The binder studied here covers a patch of a bacterial DUF5615 domain-containing protein made up of one face of a helix, a strand near the C-terminus and the neighbouring loops. It is a nanobody of 124 residues, numbered sequentially along its chain rather than by an antibody convention. All structures and binding effects described here are computed predictions, and none has been measured.

Target sequence: MLKLLADENFDNTVVRGLLRRNPNIDIVRVQDVGLSGEHDPTILTWAAQENRVLLTHDVATITRYAYERIAQGQPMPGVIEVGVDVSIGKVIEDILIILECSLEGELEGQIQYLPL

Starting nanobody: QVQLQESGGGLVQAGGSLRLSCTTSGRTSSIFQLSWFRQAPGEEREFVGAIITSRGSTYYADSVKGRFTISRDNAKNTFYLQMNSLKTEDTAVYYCAAVLGRRVGLLPGQYDYWGQGTQVTVSS

Predicted complex (target, then binder):
């Protein structure tokens, strides 16, 4: 099962909803691992070291750094970009589908946009 | 299905310019990302640049940044790679490739459809 990292500003209602639906989901938040206020390149580096897919609402900045990592041949386990207009229920369902259908490492070098 | 056809390759002197086209057909509204790759003899395919169709945002490899520009003409279902200040190391077969799902990637194995390639040769 893919391991997840929720960006500091990622909707915590989604995080709680995921864990309610499947308590075995391995998800941590940036603020809970001592990375509050860190720059996006630091967050992506930590995610790669921990083999975690980043959940974020950030459309511009994190995407650019993710591309730079891949272009430089650096590990990028994946990013899931969640639209701000998507209902919480749809976001939860789509993330559950990704977790159910993806092998470990399958999002390497990819940015997946939600909704699916 | 989606079909991709590159054109515009050829021989050009160093310092010159060339514009490649990638004409798309089929379910073209489903294309989420269009990218250019290149492959020199004996090398792996190298990412050149990409455009995300929904936003028009573009991304480039460091080796071509500032020299190459990707653009789109929706009326013609065509994407362009404008290559300026060409160098002999830009010599390669250039491919366009497309991703249909709501995802982006930079690795060749992440693309759903590929063109046949067009040769660009830059002479000194």
């Amino acid at each position: 099962m893919l391991k997840l990292l929720a960006d500091e500003n990622f909707d915590n209602t989604v995080v709680r909803g995921l864990l309610r639906r499947n308590p075995n989901i391995d998800i941590v938040r940036v603020q809970d691992v001592g990375l509050s206020g860190e720059h996006d390149p630091t967050i992506l580096t930590w995610a790669a070291q921990e083999n975690r897919v980043l959940l974020t609402h950030d459309v511009a900045t994190i995407t650019r750094y993710a591309y730079e990592r891949i272009a430089q041949g650096q590990p990028m386990p994946g990013v899931i970009e969640v639209g701000v207009d998507v209902s919480i229920g749809k976001v939860i369902e789509d993330i559950l589908i990704i977790l159910e259908c993806s092998l470990e490492g399958e999002l390497e070098g990819q940015i997946q946009y939600l909704p699916l | 299905q989606v079909q991709l056809q590159e054109s515009g390759g050829g021989l050009v002197q160093a310092g010159g310019s060339l514009r490649l086209s990638c004409t798309t057909s089929g379910r073209t509204s489903s294309i989420f990302q269009l990218s250019w790759f290149r492959q020199a003899p004996g090398e792996e395919r190298e990412f050149v640049g990409a455009i995300i169709t929904s936003r028009g945002s573009t991304y480039y490899a460091d080796s071509v940044k500032g020299r190459f520009t990707i653009s789109r003409d929706n009326a013609k279902n065509t994407f362009y790679l404008q290559m300026n200040s060409l160098k002999t190391e830009d010599t390669a077969v250039y491919y366009c490739a497309a991703v249909l799902g709501r995802r982006v990637g930079l690795l060749p194995g992440q693309y759903d459809y590929w063109g046949q390639g067009t040769q660009v040769t830059v002479s000194s």

At the start, the binder's CDR3 runs along the target strand around Ile111 and Tyr113, CDR2 meets the helix, and CDR1 touches both. Each trial mutates the template, meaning the best binder design so far, and is compared with it.

## Trial 1: Tyr59→Glu

Binder Tyr59, in CDR2, rests against Thr63 and Tyr67 of the target helix. What happens when glutamate replaces it?

Predicted binding is essentially unchanged, and the template stays. Glu59 still reaches target Tyr67 but loses Thr63, which suggests that the starting design depends little on that second contact.

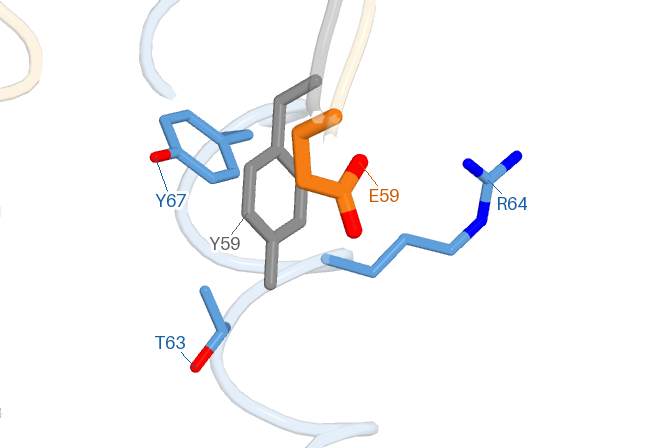
Tyr59→Glu, with the old side chain in gray, the new one in orange, and target Thr63, Arg64 and Tyr67 in blue. The close-ups each come from a single predicted structure, whose polar contacts are dashed; the text counts only contacts that most of the models share.

## Trial 2: Arg102→Asp

Binder Arg102, in CDR3, hydrogen-bonds through its backbone to target Gln112 and Tyr113, lies against that tyrosine, and bonds to the backbone of target Pro115. How does aspartate fare here?

The predicted effect is negative. The variant cannot be placed reliably on the target, so its contacts are unknown. A short acidic side chain probably cannot replace arginine's reach or its ability to donate hydrogen bonds.

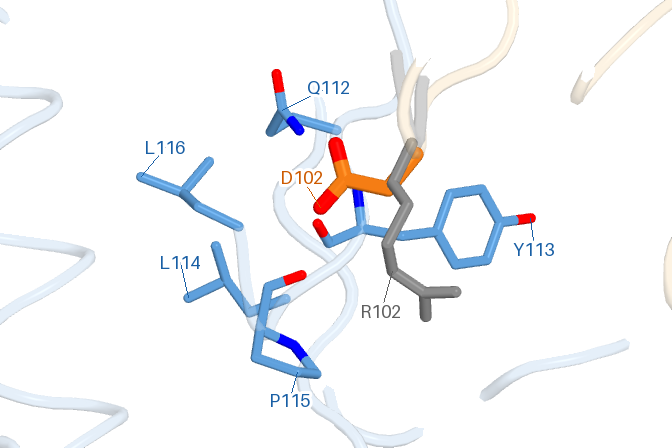
Arg102→Asp, laid onto the template's pose beside target Gln112, Tyr113 and Pro115.

## Trial 3: Gly105→Asn

Binder Gly105, in CDR3, only grazes target Gly109. What does an asparagine at this position do?

Predicted binding is reduced, and no dependable bound arrangement emerges. Asparagine may be too large or too polar for a spot so near the target's backbone.

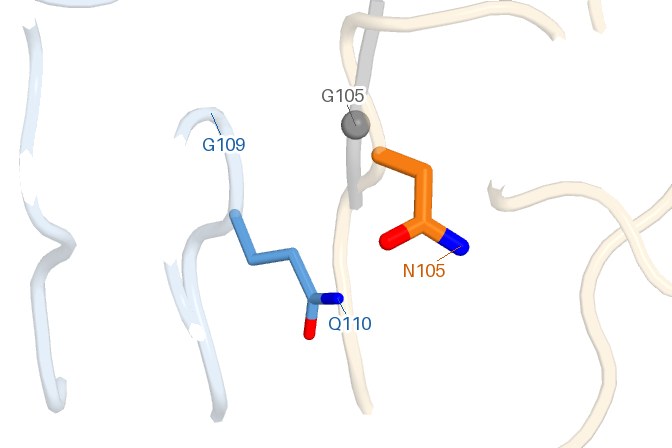
Gly105→Asn near target Gly109 and Gln110.

## Trial 4: Arg102→Glu

Glutamate is one carbon longer than aspartate. How does it serve in place of binder Arg102, which engages target Gln112, Tyr113 and Pro115?

This variant is also expected to be a weaker binder than the template, and its position on the target is uncertain. Both acids fall short, so the likely problem is the reversed charge or the loss of a donor for the backbone carbonyl of target Pro115.

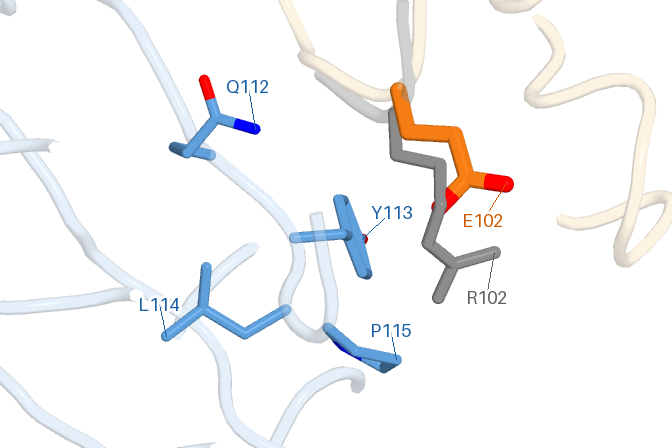
Arg102→Glu alongside target Gln112, Tyr113, Leu114 and Pro115.

## Trial 5: Gln110→Thr

Binder Gln110, in CDR3, hydrogen-bonds to the backbone of target Glu108 and touches the target's own Gln110. What follows from a change to threonine?

Predicted binding stays about the same, so the mutation is not kept. Thr110 retains the contact with target Gln110 but loses the hydrogen bond. Elsewhere, binder Leu107 meets target Glu108, while binder Arg55 leaves target Val59. The gain and the losses may roughly cancel.

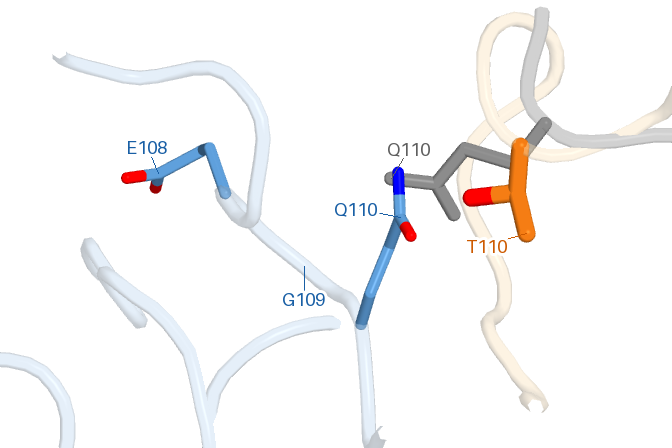
Gln110→Thr in the binder, facing target Glu108, Gly109 and Gln110.

## Trial 6: Gly105→Ala

Binder Gly105 has just its faint contact with target Gly109. What comes of adding a single methyl group?

The predicted effect is strongly positive, and Ala105 enters the template. The alanine only brushes target Tyr67 and Gly109, and binder Gln110 gains a contact with target Gly109. These small changes hardly explain so large a gain. Alanine allows fewer backbone conformations than glycine, so it may steady CDR3 in its bound shape without asparagine's bulk.

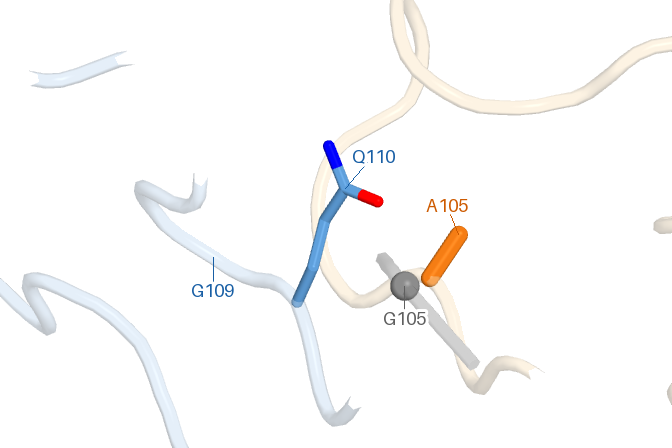
Gly105→Ala next to target Gly109 and Gln110.

## Trial 7: Arg55→Ile

In the new template, binder Arg55 of CDR2 has no lasting contact with the target. Does a switch to isoleucine matter?

It does: predicted binding is reduced. Ile55 makes no persistent contact either, and binder Ala50 now touches target Tyr67. The contacts do not account for the decline.

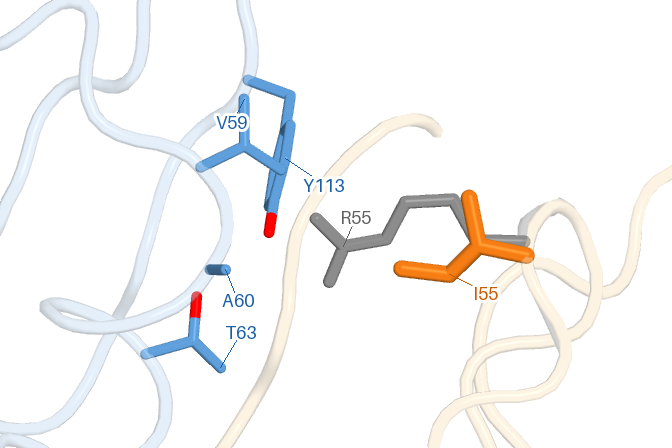
Arg55→Ile with target Val59, Ala60, Thr63 and Tyr113.

## Trial 8: Tyr59→Asp

Binder Tyr59 now lies across target Thr63, Arg64 and Tyr67. What is the effect of putting aspartate there?

Predicted binding is greatly reduced, and the variant has no reliable placement. An acid might seem to suit target Arg64, but aspartate is probably too short to cover this stretch of helix. The earlier tolerance of glutamate could reflect its extra length or the different template.

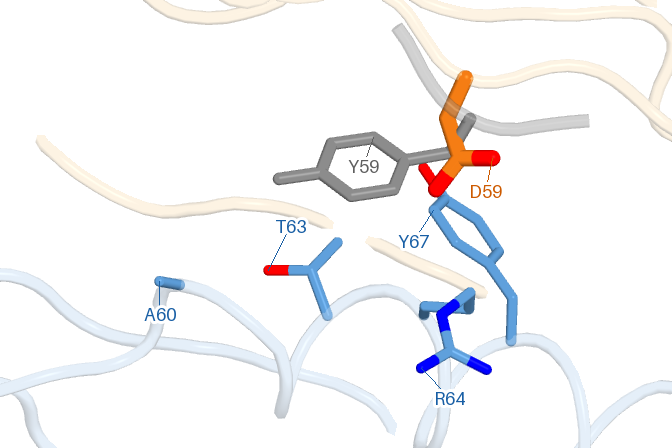
Tyr59→Asp beside target Ala60, Thr63, Arg64 and Tyr67.

## Trial 9: Leu106→Ile

Binder Leu106, in CDR3, nestles among target Ala66, Tyr67, Ile70 and Gly109, and shares a backbone hydrogen bond with that glycine. How does its isomer isoleucine compare?

The variant is expected to be a much weaker binder, with no trustworthy model of the complex. Isoleucine is similarly hydrophobic but branches closer to the backbone, so this site probably selects for shape.

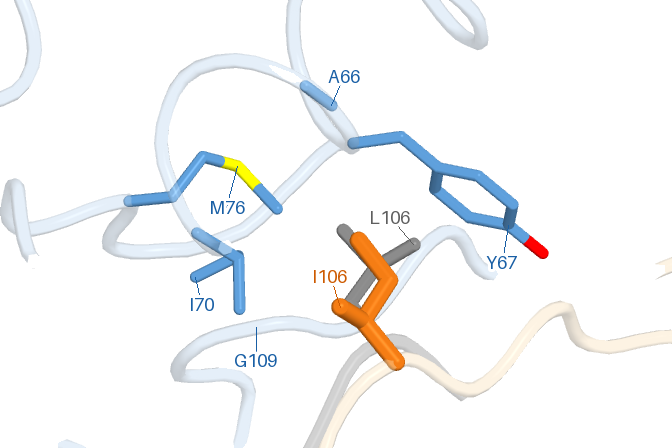
Leu106→Ile among target Ala66, Tyr67, Ile70, Met76 and Gly109.

## Trial 10: Leu106→Phe

What if binder Leu106, in the same hollow between the target helix and Gly109, becomes the larger phenylalanine?

The predicted effect is negative. Phe106 touches target Tyr67 and Ile70 but loses Ala66 and Gly109, including the backbone bond. Target Tyr67 gains a hydrogen bond to the backbone of binder Ala61, yet parts from binder Gln33, Tyr59 and Val104. The ring seems to fit only by disturbing its neighbours.

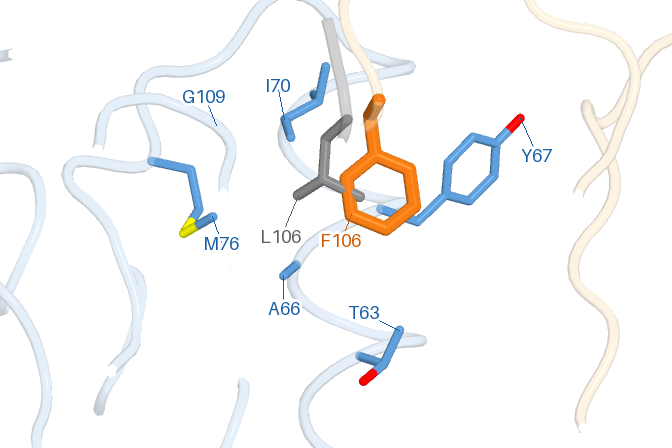
Leu106→Phe with target Ala66, Tyr67, Ile70, Met76 and Gly109.

## Trial 11: Tyr59→Phe

Binder Tyr59 spans target Thr63, Arg64 and Tyr67. What happens if it keeps its ring and gives up its hydroxyl?

Predicted binding is sharply reduced, and the bound arrangement becomes uncertain. A ring alone appears insufficient. A polar tip with enough reach may matter, which would fit the glutamate result, although the template shows no hydrogen bond from this hydroxyl to the target.

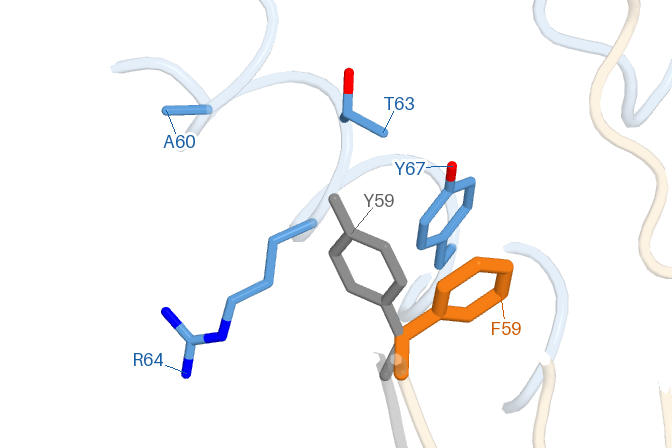
Tyr59→Phe against target Thr63, Arg64 and Tyr67.

## Trial 12: Arg103→Leu

Binder Arg103, in CDR3, leans on Gln112 of the target strand. How does the design respond to leucine here?

The predicted effect is strongly negative, and the variant cannot be positioned with confidence. Leucine offers no side-chain hydrogen bonds, so it plausibly makes a poor partner for target Gln110 and Gln112 on this polar side of the strand.

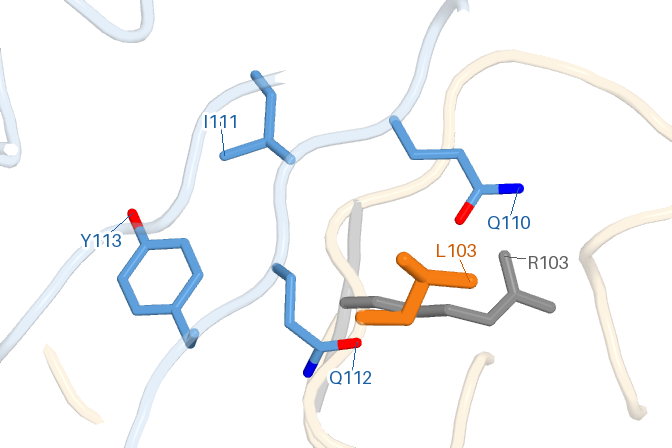
Arg103→Leu along target Gln110, Ile111, Gln112 and Tyr113.

## Trial 13: Ala105→Thr

Binder Ala105 makes light contact with target Tyr67 and Gly109. What does threonine, with an extra methyl and a hydroxyl, change?

Predicted binding is reduced, so alanine stays. Thr105 forms a hydrogen bond to the backbone of target Gly109, but binder Gln33 and Phe47 lose target Tyr67, and binder Leu106 loses target Ala66. As with asparagine, the added bulk probably costs more than a polar group can return.

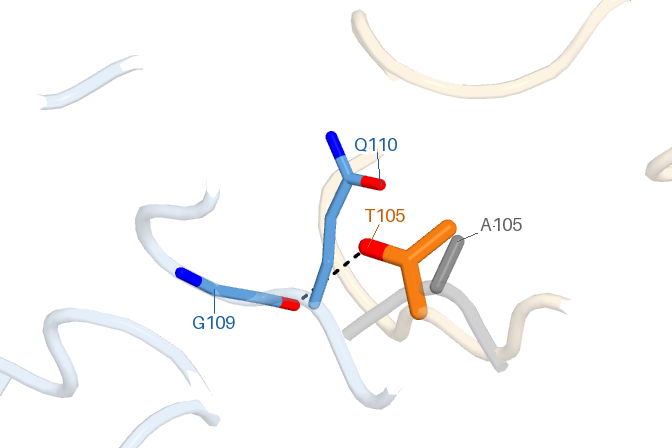
Ala105→Thr near target Gly109 and Gln110.

## Trial 14: Arg55→Tyr

Binder Arg55 still has no regular partner on the target. What does an aromatic tyrosine do in its place?

A much weaker binder is expected, and no convincing placement is found. Contacts again offer no explanation. Since isoleucine and tyrosine both remove a positive charge, arginine may contribute through longer-range electrostatics, or it may support the shape of CDR2.

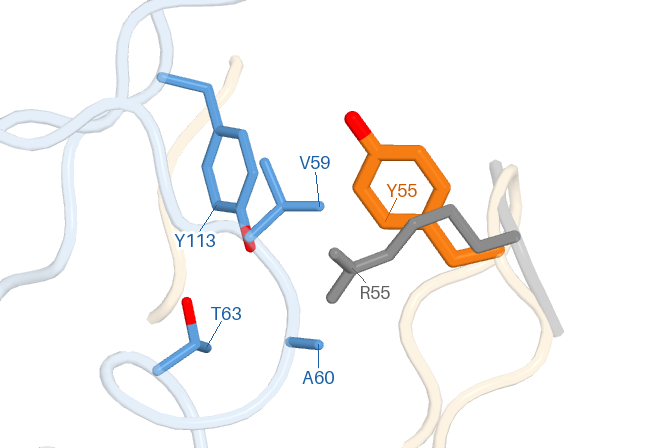
Arg55→Tyr with target Val59, Ala60, Thr63 and Tyr113.

## Trial 15: Gln110→Asn

Binder Gln110 bonds to the backbone of target Glu108 and sits against target Gly109 and Gln110. What results from shortening it by one carbon?

Predicted binding is greatly improved, and Asn110 joins Ala105 in the template. Asparagine hydrogen-bonds to the backbones of both target Glu108 and Gly109 while still touching target Gln110. Binder Leu106 also reaches target Met76. The shorter amide likely draws CDR3 closer, making bonds that threonine does not supply.

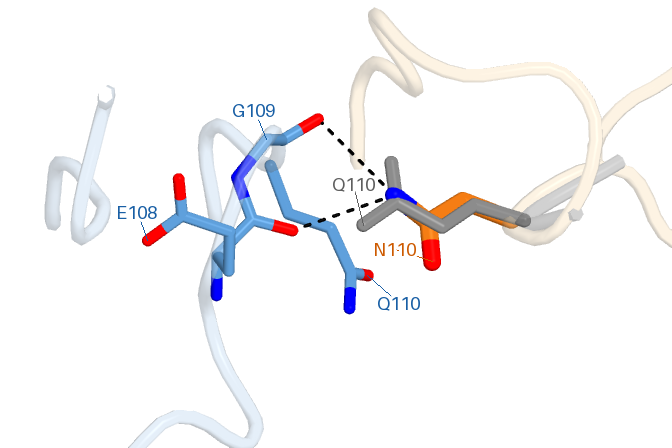
Gln110→Asn in the binder, opposite target Glu108, Gly109 and Gln110.

## Trial 16: Leu106→Phe

With Asn110 in place, binder Leu106 contacts target Met76 as well as Ala66, Tyr67, Ile70 and Gly109. How does phenylalanine fare in this setting?

Here the predicted effect is strongly negative. Phe106 keeps the backbone bond with target Gly109, but its packing shrinks to target Tyr67 and Ile70. A flat, rigid ring apparently cannot follow the contours that leucine fills.

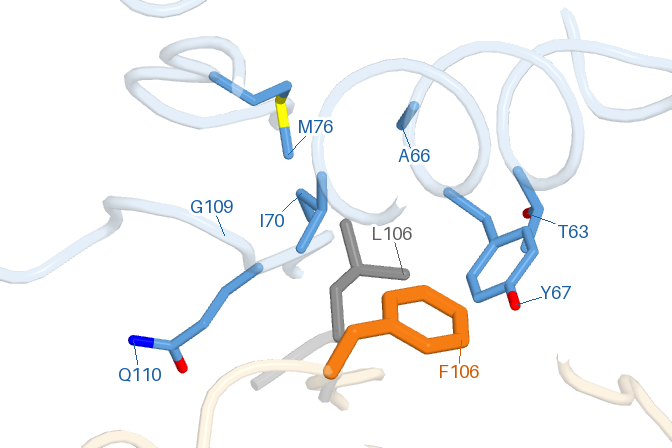
Leu106→Phe amid target Ala66, Tyr67, Ile70, Met76, Gly109 and Gln110.

## Trial 17: Gln33→Glu

Binder Gln33, in CDR1, hydrogen-bonds to target Tyr67. What happens when its amide becomes an acid of nearly the same shape?

The variant is expected to be a weaker binder. The hydrogen bond survives, binder Ala50 gains target Tyr67, and binder Leu106 gains target Gln110 and Ile111, so the contacts do not explain the result. One possibility is the cost of partly burying a negative charge.

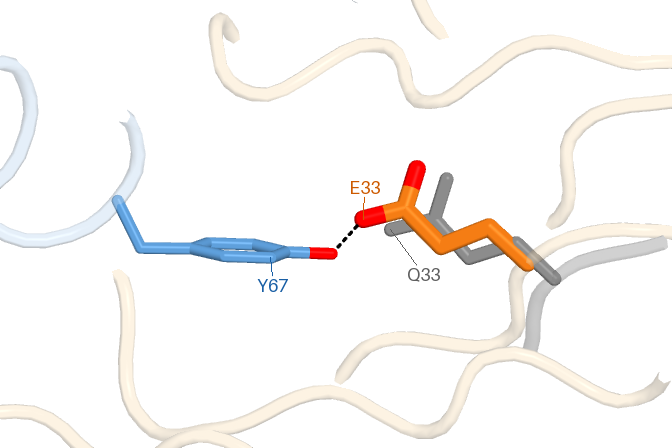
Gln33→Glu beside target Tyr67.

## Trial 18: Tyr59→Thr

Binder Tyr59 continues to cover target Thr63, Arg64 and Tyr67. How does threonine, which has a hydroxyl but no ring, compare?

Predicted binding is reduced by a wide margin. Thr59 reaches only target Tyr67. Binder Leu106 also loses target Met76, while binder Leu107 picks up target Glu108. Like aspartate, threonine is probably too short to span the helix face.

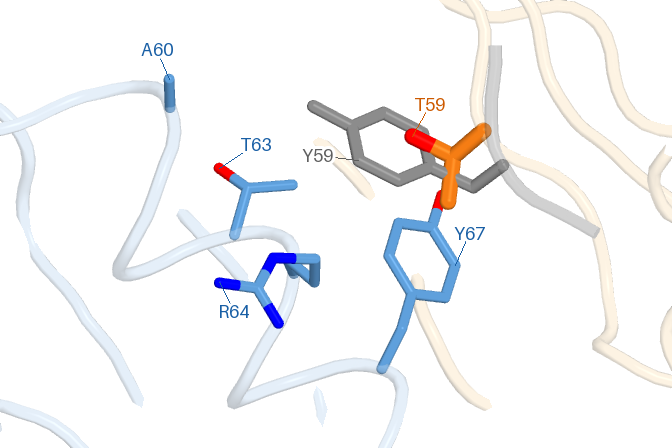
Tyr59→Thr with target Ala60, Thr63, Arg64 and Tyr67.

## Trial 19: Arg103→Ser

In this template, binder Arg103 hydrogen-bonds to target Gln110 and lies against target Gln112. What does a small, polar serine do there?

The predicted effect is negative, and arginine stays. Ser103 keeps a bond to target Gln110 and adds one to the backbone of target Ile111, but loses target Gln112. Taken with the leucine result, this suggests that the position benefits from both length and polarity.

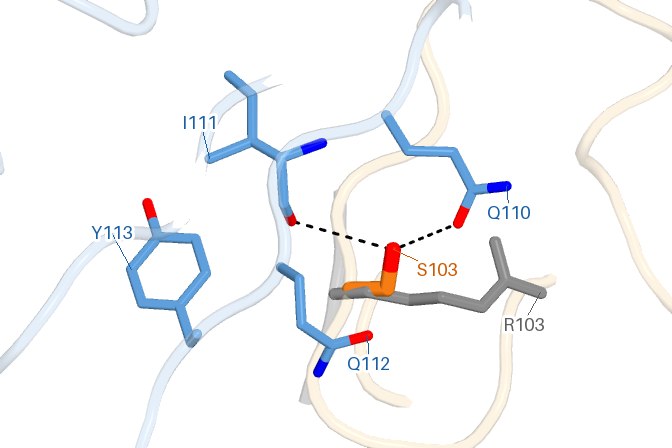
Arg103→Ser along target Gln110, Ile111, Gln112 and Tyr113.

## The resulting design

The best design overall is Gly105→Ala + Gln110→Asn, which is expected to be a much stronger binder than the starting nanobody and has a confidently modelled interface.

Final sequence: QVQLQESGGGLVQAGGSLRLSCTTSGRTSSIFQLSWFRQAPGEEREFVGAIITSRGSTYYADSVKGRFTISRDNAKNTFYLQMNSLKTEDTAVYYCAAVLGRRVALLPGNYDYWGQGTQVTVSS

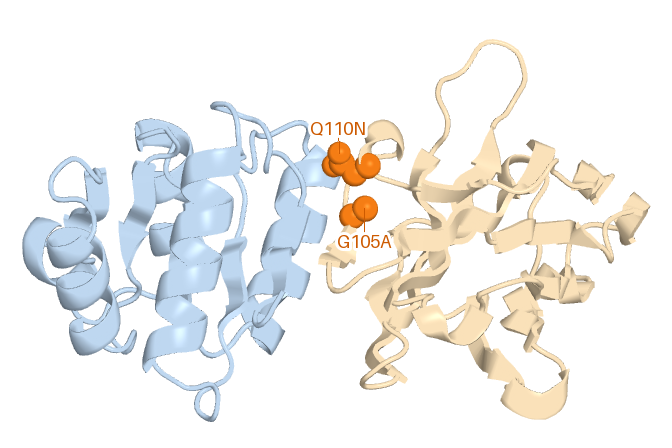
The whole final complex, with the target in pale blue, the binder in pale orange, and the side chains from Gly105→Ala + Gln110→Asn as orange spheres.

The predictions favor a binder that pairs its CDR3 backbone with the target's strand and adjoining loop while surrounding target Tyr67. Binder Arg102, Val104 and Leu106 make the backbone bonds, to target Tyr113, Ile111 and Gly109 respectively. Binder Gln33, Phe47, Tyr59, Val104 and Leu106 gather around target Tyr67.

Within CDR3, the preferred side chains are arginine at 102 and 103 for reach and hydrogen bonding, a small alanine at 105, leucine at 106 to fit the hydrophobic hollow, and the short amide of asparagine at 110 to bond with the target's loop backbone. Elsewhere in the binder, the predictions favor neutral glutamine at 33, tyrosine at 59 across the helix, and arginine at 55 despite its lack of a stable contact.

They argue against acids at binder positions 33 and 102, leucine or serine at 103, side chains larger than alanine at 105, isoleucine or phenylalanine at 106, and isoleucine or tyrosine at 55. At 59, short side chains and phenylalanine are disfavored, and glutamate is merely neutral in the starting design. On this surface, the predicted gains come from one-carbon adjustments beside target Glu108 and Gly109 that preserve the packing around target Tyr67.